# Side-chain swaps in a nanobody against a MarR family regulator

The starting design is a 112-residue nanobody (VHH), modelled against a MarR family transcriptional regulator from Pseudonocardiaceae. Structures and binding outcomes are all computed, and nothing here is measured.

Target: MNGNEKTGSPAAHPVVNHRMRAMLRAVGAGRGRVSCSSEPDLFIDGLSCGDQFAAHALAHQGLVRAARPGRPGELVPAVLTPAGQALVNPEQRSVA

Starting design: EVQLVESGGGLVQAGGSLRLSCVASGIISSNNNMAWYRQPPGNERDWVATIGSGITDVADSVKGRFTVSRDNAKNTLYLQMNSLEPEDTATYYCWDLDREIWGQGTLVTVSS

Predicted starting complex, target first:
Amino acid sequence: MNGNEKTGSPAAHPVVNHRMRAMLRAVGAGRGRVSCSSEPDLFIDGLSCGDQFAAHALAHQGLVRAARPGRPGELVPAVLTPAGQALVNPEQRSVA
Amino acid sequence: EVQLVESGGGLVQAGGSLRLSCVASGIISSNNNMAWYRQPPGNERDWVATIGSGITDVADSVKGRFTVSRDNAKNTLYLQMNSLEPEDTATYYCWDLDREIWGQGTLVTVSS
């Protein structure tokens, strides 16, 4: 009954593939940093992700965000939003 | 509605310690990203520490002296402040990153 989410999104749910889910797990484990930008690049363990299109999609879908403010282009720690956390922690959500 | 209430501030001598608490009323999940900011007299609010999904991080100026933690059963965020210096004097605020709400603040004064 939540099929109409009043959304402009083509999918009512986040669209993530296996690679994107692995990125989310890394962020949830505290290994991610994002650039302070409208198209944040994602770094895992200090290394730029090879698929920044996937990384930008995570930010656009509201799944990751910066943990603190920073200067433009500065790398800051990344965190999962509640939506991102739900995708990678099934025990927390009863594997809905 | 969710409200954040800080406590634990006060007057302390340099070198001392304080533990600040931020209690959330309302629905707070363990997934919530929370932060501490501080506003020194006459200055802007500065980020101090964040605790969130898999991460704790603190500002360089307090690294090694401050620790952020939380007790999800009590809906409480903590800031343990050790080796306090007069430059740590500020009003300390709790910030909910996900809901974008501030607490009212608790004053910490560090005397030399």
């Amino acid at each position: 009954m939540n099929g109409n989410e009043k959304t402009g999104s083509p999918a009512a749910h986040p669209v993530v593939n296996h690679r994107m889910r692995a990125m989310l797990r890394a962020v949830g484990a505290g290994r991610g940093r994002v650039s302070c930008s409208s198209e944040p690049d994602l770094f895992i363990d200090g290394l730029s992700c090879g698929d920044q299109f996937a990384a930008h999609a995570l930010a656009h879908q509201g799944l990751v965000r910066a943990a603190r403010p920073g200067r433009p282009g500065e790398l800051v720690p990344a965190v999962l939003t509640p939506a991102g956390q739900a995708l990678v922690n099934p025990e927390q959500r009863s594997v809905a | 509605e969710v409200q954040l209430v800080e406590s634990g501030g006060g007057l302390v001598q340099a070198g001392g310690s304080l533990r600040l608490s931020c209690v959330a009323s309302g629905i707070i999940s363990s997934n919530n990203n929370m932060a501490w900011y501080r506003q020194p007299p006459g200055n802007e609010r500065d980020w101090v520490a964040t605790i969130g999904s898999g991460i704790t991080d603190v500002a360089d100026s307090v690294k090694g002296r401050f620790t952020v933690s939380r007790d999800n059963a009590k809906n409480t965020l903590y800031l343990q402040m050790n080796s306090l210096e007069p430059e740590d004097t500020a009003t300390y605020y709790c910030w909910d990153l996900d809901r974008e709400i501030w607490g009212q603040g608790t004053l910490v004064t560090v005397s030399s």

Numbering is sequential along each chain and follows no antibody scheme. Residues belong to the binder unless marked as the target's.

CDR2 lies across target G28, G30, P77 and V79, with T50 hydrogen-bonded to the backbone of target A67 and D57 paired with target R68. Framework W47 rests against target R68 and P69. CDR3 gathers around target R65, while CDR1 reaches target V79, L80 and Q85.

## I55E and L97T

I55 in CDR2 contacts target G30, P77 and V79. L97 in CDR3 touches target A67 and hydrogen-bonds through its backbone to target R65. In short, predicted binding is much worse, and no reliable pose emerges. Both swaps put polar groups against nonpolar surface, a likely cost.

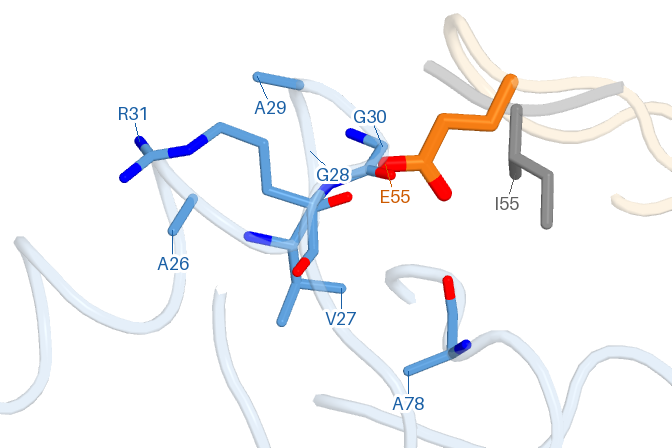
I55E near target G28, A29 and G30, designs superposed, with the old side chain gray, the new one orange and target residues blue. These views use one predicted model apiece and draw its polar contacts as dashes; the text goes by what most predictions agree on, which may be fewer bonds.

## G54K and D98Y

G54 makes backbone hydrogen bonds with target G28 and G30, while D98 forms a salt bridge with target R65 and touches target P82. This design is predicted to perform far worse than the starting one, and its placement is uncertain. Lysine may crowd the close backbone approach, and tyrosine gives up the charge pair.

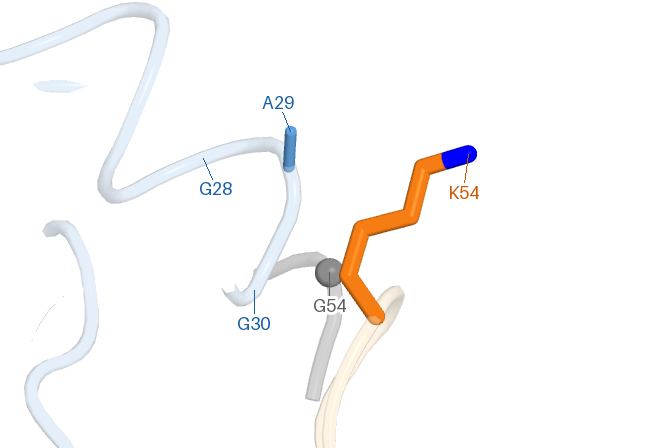
G54K beside target G28, A29 and G30.

## N31P, S53G and D57R

N31 touches target Q85, S53 hydrogen-bonds to the backbone of target L80, and D57 pairs with target R68. The swaps seem to strongly disfavor the modelled complex, leaving no dependable pose. Arginine facing target R68 suggests repulsion, although proline and glycine could also disturb their loops.

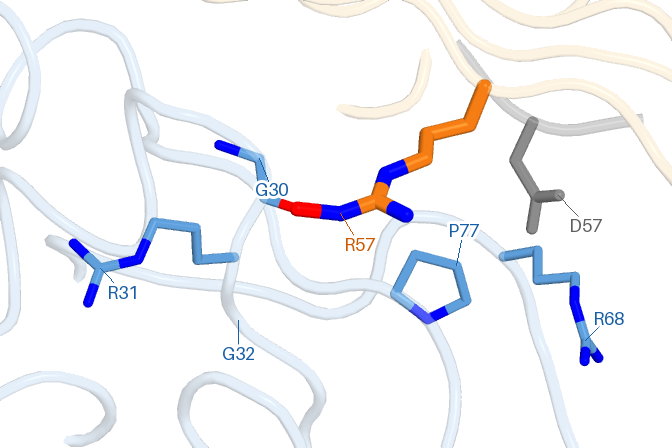
D57R near target R68 and P77.

## N33A and L97D

N33 lies against target V79 and hydrogen-bonds to the backbone of target L80, and L97 covers target A67. The swaps render the binder much less potent in the prediction, with no settled position. Alanine cannot make a side-chain hydrogen bond, and aspartate probably suits the nonpolar patch poorly.

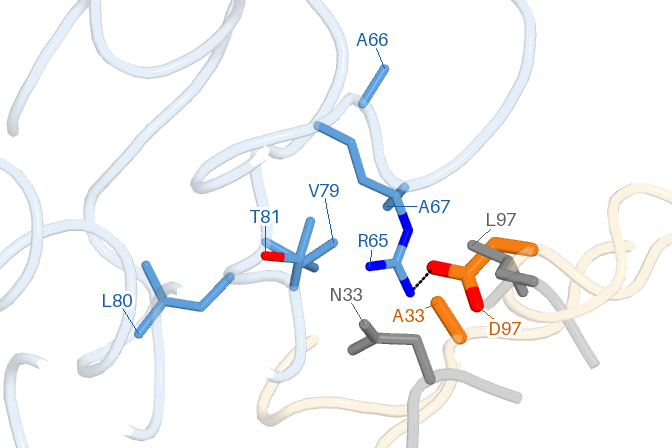
L97D and N33A near target R65, A67, V79 and L80.

## G52M and I55W

G52 has no lasting contact, while I55 sits on target G30, P77 and V79. This design is a stronger predicted binder and becomes the best design so far.

It adopts a different pose, with M52 against target P77 and V79, and W55 against target R68 and P77. The larger nonpolar side chains plausibly cover this surface better, though their contributions cannot be separated. S53 and G54 no longer hold the target, and D98 now hydrogen-bonds through its backbone to target Q85.

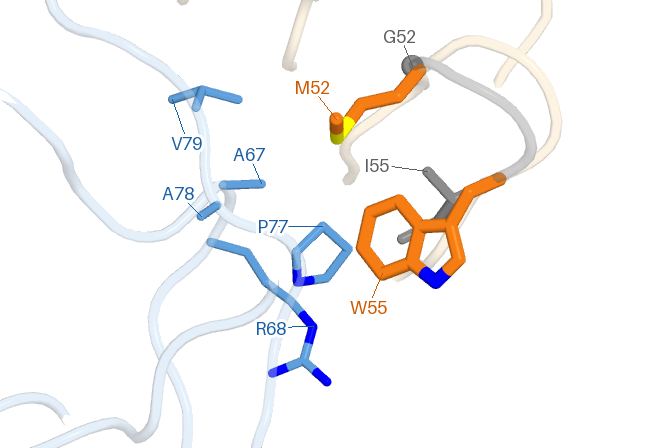
I55W and G52M near target R68, P77 and V79, designs superposed.

## N31S and G54N

In the current pose, N31 only grazes target G28 and G54 makes no consistent contact. The swaps probably leave the binder holding the target far less tightly, and the prediction finds no clear pose. The contacts do not explain this loss.

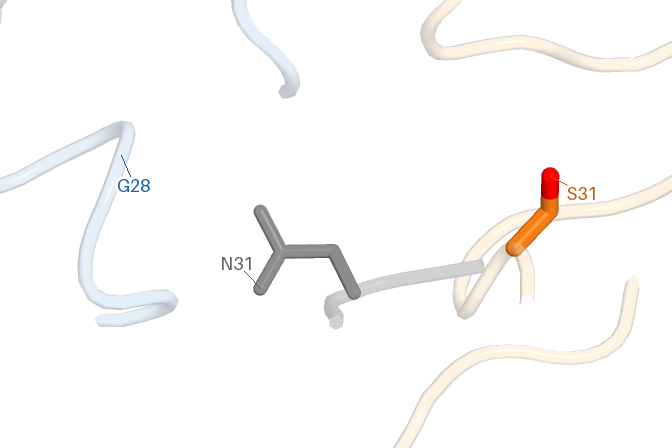
N31S near target G28, designs superposed.

## L97K and R99Y

L97 now lies against target A67 and V79, keeping its backbone bond to target R65, and R99 brushes target P82. The likely result is much worse binding, with no trustworthy pose. Lysine brings a positive charge to a nonpolar patch beside target R65, which may be the larger problem.

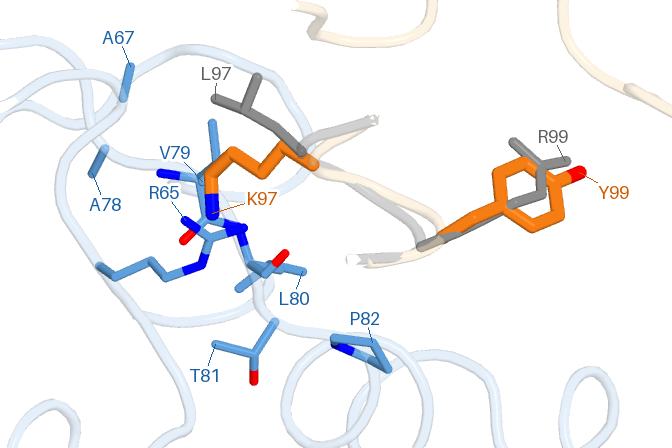
L97K and R99Y near target R65, A67, V79 and P82, designs superposed.

## N33H, L97F and E100L

N33 lightly touches target V79, L97 covers target A67 and V79, and E100 contacts target P82 while forming a salt bridge with target R65. This design is predicted to fare far worse than the best design so far and cannot be placed reliably. The salt bridge becomes impossible, and phenylalanine may be too bulky.

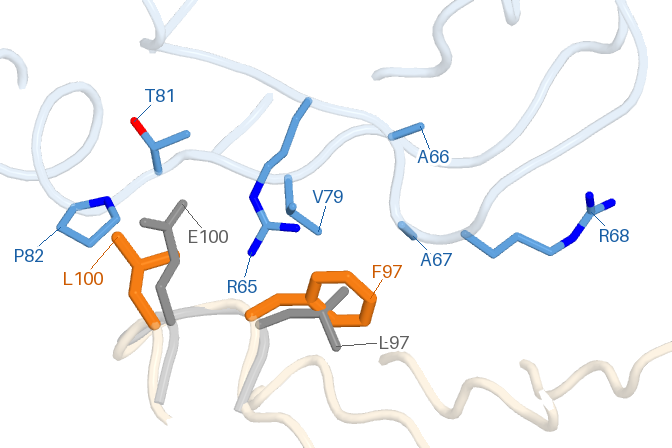
E100L and L97F near target R65, A67, V79 and P82, designs superposed.

## S53P and W55L

S53 has no regular contact, and W55 rests against target R68 and P77. The swaps seem to leave predicted complex formation about unchanged, and neither is kept. P53 makes no steady contact either, L55 retains target P77, and T50 loses its hydrogen bond to target A67. A smaller nonpolar side chain apparently suffices at position 55 here.

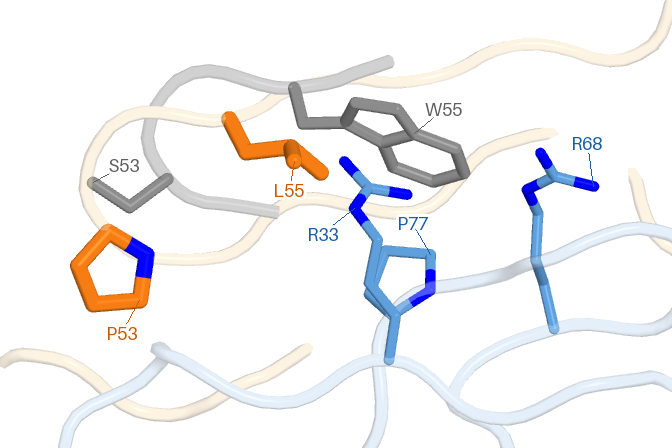
W55L and S53P near target R33, R68 and P77.

## N33L, D98P and E100S

N33 skims target V79, the D98 backbone bonds to target Q85, and E100 pairs with target R65. The swaps make the binder far less potent in the model, and its pose is unresolved. Serine removes the charge pair, while proline lacks a backbone NH and may distort CDR3.

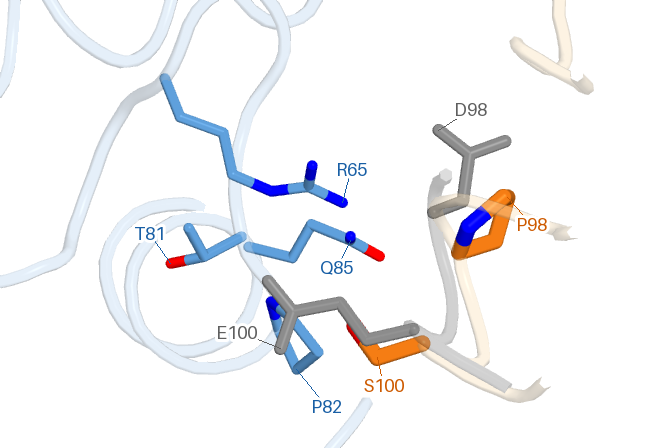
E100S and D98P near target R65, P82 and Q85, designs superposed.

## M52I, D57K and D98S

M52 contacts target P77 and V79, D57 forms a salt bridge with target R68, and D98 bonds to target Q85. This design is a much weaker predicted binder, lacking a credible pose. As with D57R, a positive charge facing target R68 is a plausible cause, though the other swaps may contribute.

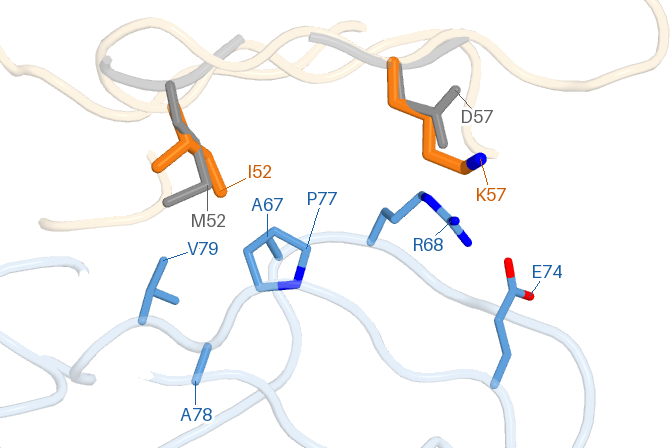
M52I and D57K near target R68, P77 and V79, designs superposed.

## N31S, G54N and T56I

N31 grazes target G28, while G54 and T56 have no persistent contact. The swaps probably leave the binder holding the target more tightly, and all are carried forward.

None of the new side chains steadily touches the target. N31S and G54N alone gave a large predicted loss, so T56I makes the difference in this background. Isoleucine might stabilize the shape of CDR2, but the contacts offer no explanation.

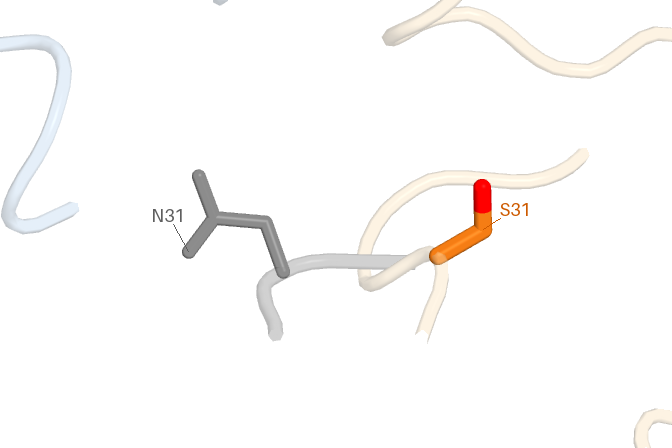
N31S, designs superposed, with no target residue close enough to draw.

## L97Y and E100V

L97 sits on target A67 and V79, and E100 engages target R65 and P82. The prediction, in brief, is much worse binding with no definite pose. The design again combines an aromatic ring at position 97 with a lost salt bridge, and either could be responsible.

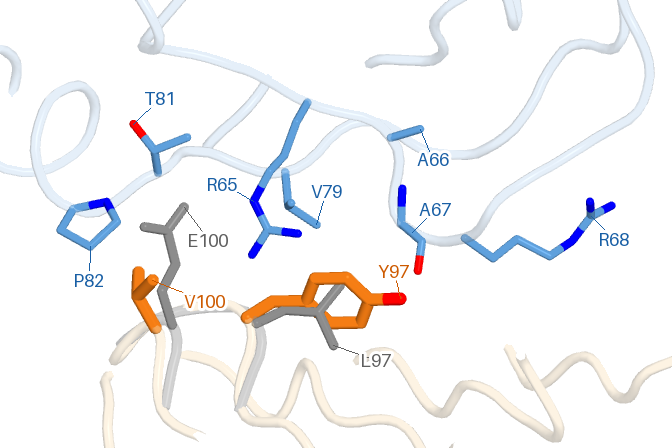
L97Y and E100V near target R65, A67, V79 and P82, designs superposed.

## L97P and D98N

The backbones of L97 and D98 hydrogen-bond to target R65 and Q85, respectively. This design performs far worse in the prediction than the best design so far, and no stable placement appears. Proline may bend the backbone away from target R65, while asparagine removes a nearby negative charge.

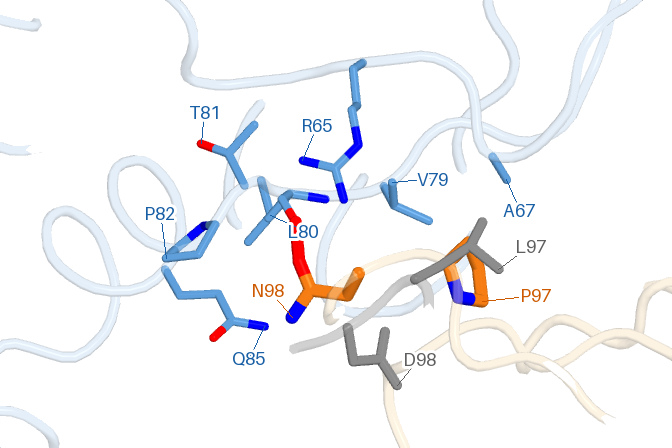
L97P and D98N near target R65, V79 and Q85.

## L97V and D98I

L97 covers target A67 and V79, next to the bond from D98 to target Q85. The swaps appear to strongly disfavor the predicted complex.

In a shifted pose, V97 keeps the leucine's contacts, while I98 touches target V79 and loses the bond to target Q85. N54 gains a hydrogen bond to target A29, and W55 moves from target R68 to R33. T50 loses target A67, and E100 loses target P82. The changes around position 98 may matter most, though valine could also fill its site less well.

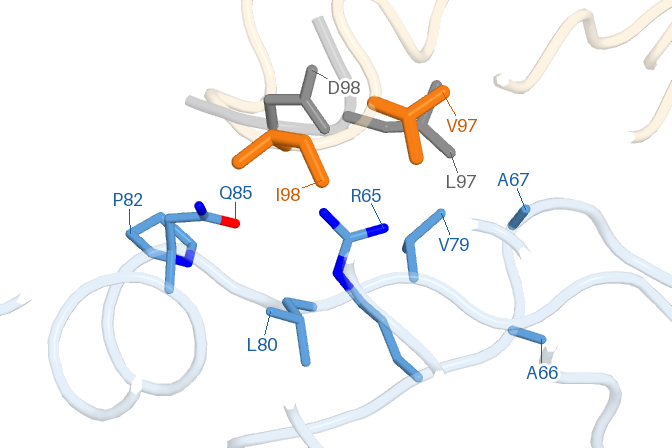
L97V and D98I near target R65, A67, V79 and Q85.

## R99L and E100R

R99 has only a glancing contact with target P82, whereas E100 pairs with target R65. The swaps render the binder much less potent as modelled, with its position left uncertain. Reversing the charge at position 100 probably turns attraction into repulsion.

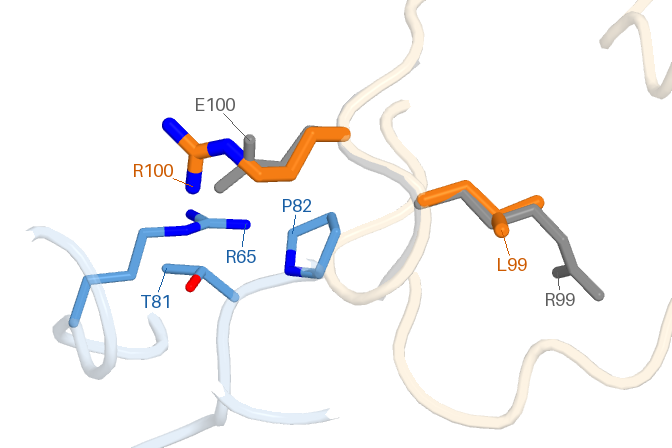
E100R and R99L near target R65 and P82, designs superposed.

## M52G and S53P

M52 lies against target P77 and V79, and S53 has no sustained contact. This design is a stronger predicted binder and becomes the best design so far.

The pose shifts, and the restored G52 makes no steady contact. P53, N54 and W55 all meet target G30, and N54 hydrogen-bonds to the backbone of target A29. T50 loses its bond to target A67, and W55 leaves target R68. A flexible glycine beside a rigid proline may let CDR2 settle against the target's loop. S53P brought no gain alongside W55L, so any benefit seems to depend on its neighbors.

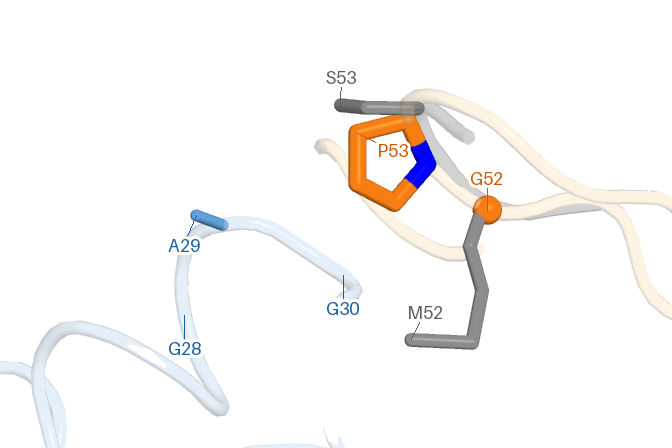
M52G and S53P near target G28, A29 and G30, designs superposed.

## N54L, D57V and D98N

N54 bonds to the backbone of target A29, D57 pairs with target R68, and D98 bonds to target Q85. The swaps probably leave the binder attached far less tightly.

L54 still touches target G30 and V57 contacts target R68 and P77, but the hydrogen bond and salt bridge are gone. N98 bonds to the backbone of target L80 in place of Q85. T50 and W55 gain hydrogen bonds to target A67 and G30, and P53 reaches target A29. These gains apparently fail to offset the lost polar pairings.

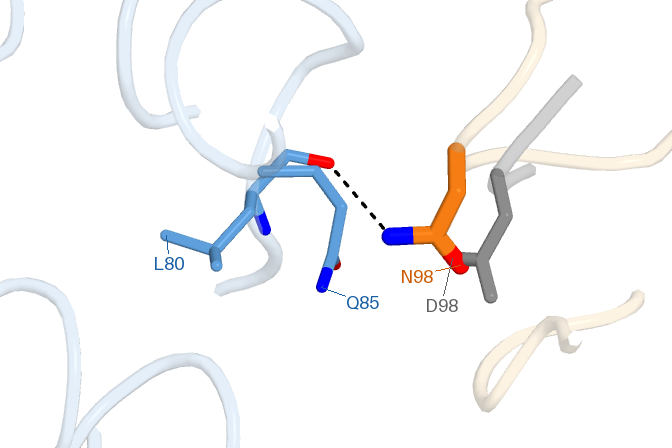
D98N near target L80 and Q85.

## The final design

The best design overall comes from the M52G and S53P step. It differs from the start by N31S, S53P, G54N, I55W and T56I, has a confidently modelled interface and is predicted to bind far better.

Final design: EVQLVESGGGLVQAGGSLRLSCVASGIISSSNNMAWYRQPPGNERDWVATIGPNWIDVADSVKGRFTVSRDNAKNTLYLQMNSLEPEDTATYYCWDLDREIWGQGTLVTVSS

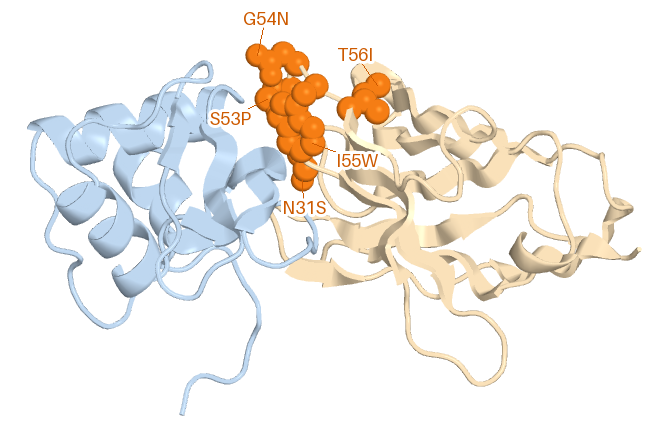
The final complex, with the target pale blue, the binder pale orange and side chains that differ from the start as orange spheres.

## What the target wants from a binder

The predictions favor acidic side chains facing the target's arginines, with D57 at target R68 and E100 at target R65. They also favor keeping L97, which covers target A67 and V79 while its backbone bonds to target R65, and D98, whose backbone bonds to target Q85. Every design altering any of these positions has much weaker predicted binding, although each includes other swaps.

In CDR2, the favored arrangement is G52 and P53, followed by a hydrogen-bonding N54 at target A29 and a nonpolar residue at position 55. Tryptophan there covers target G30, A67 and P77, and leucine appears tolerated in an earlier pose. I56 helps in the predictions without a direct contact. N33 against target V79 and W47 against target R68 and P69 complete the interface.

The predictions argue against positive charge at positions 57 and 100, charged or aromatic residues at 97, and proline at 97 or 98. They also caution against trading polar pairings for extra nonpolar contact.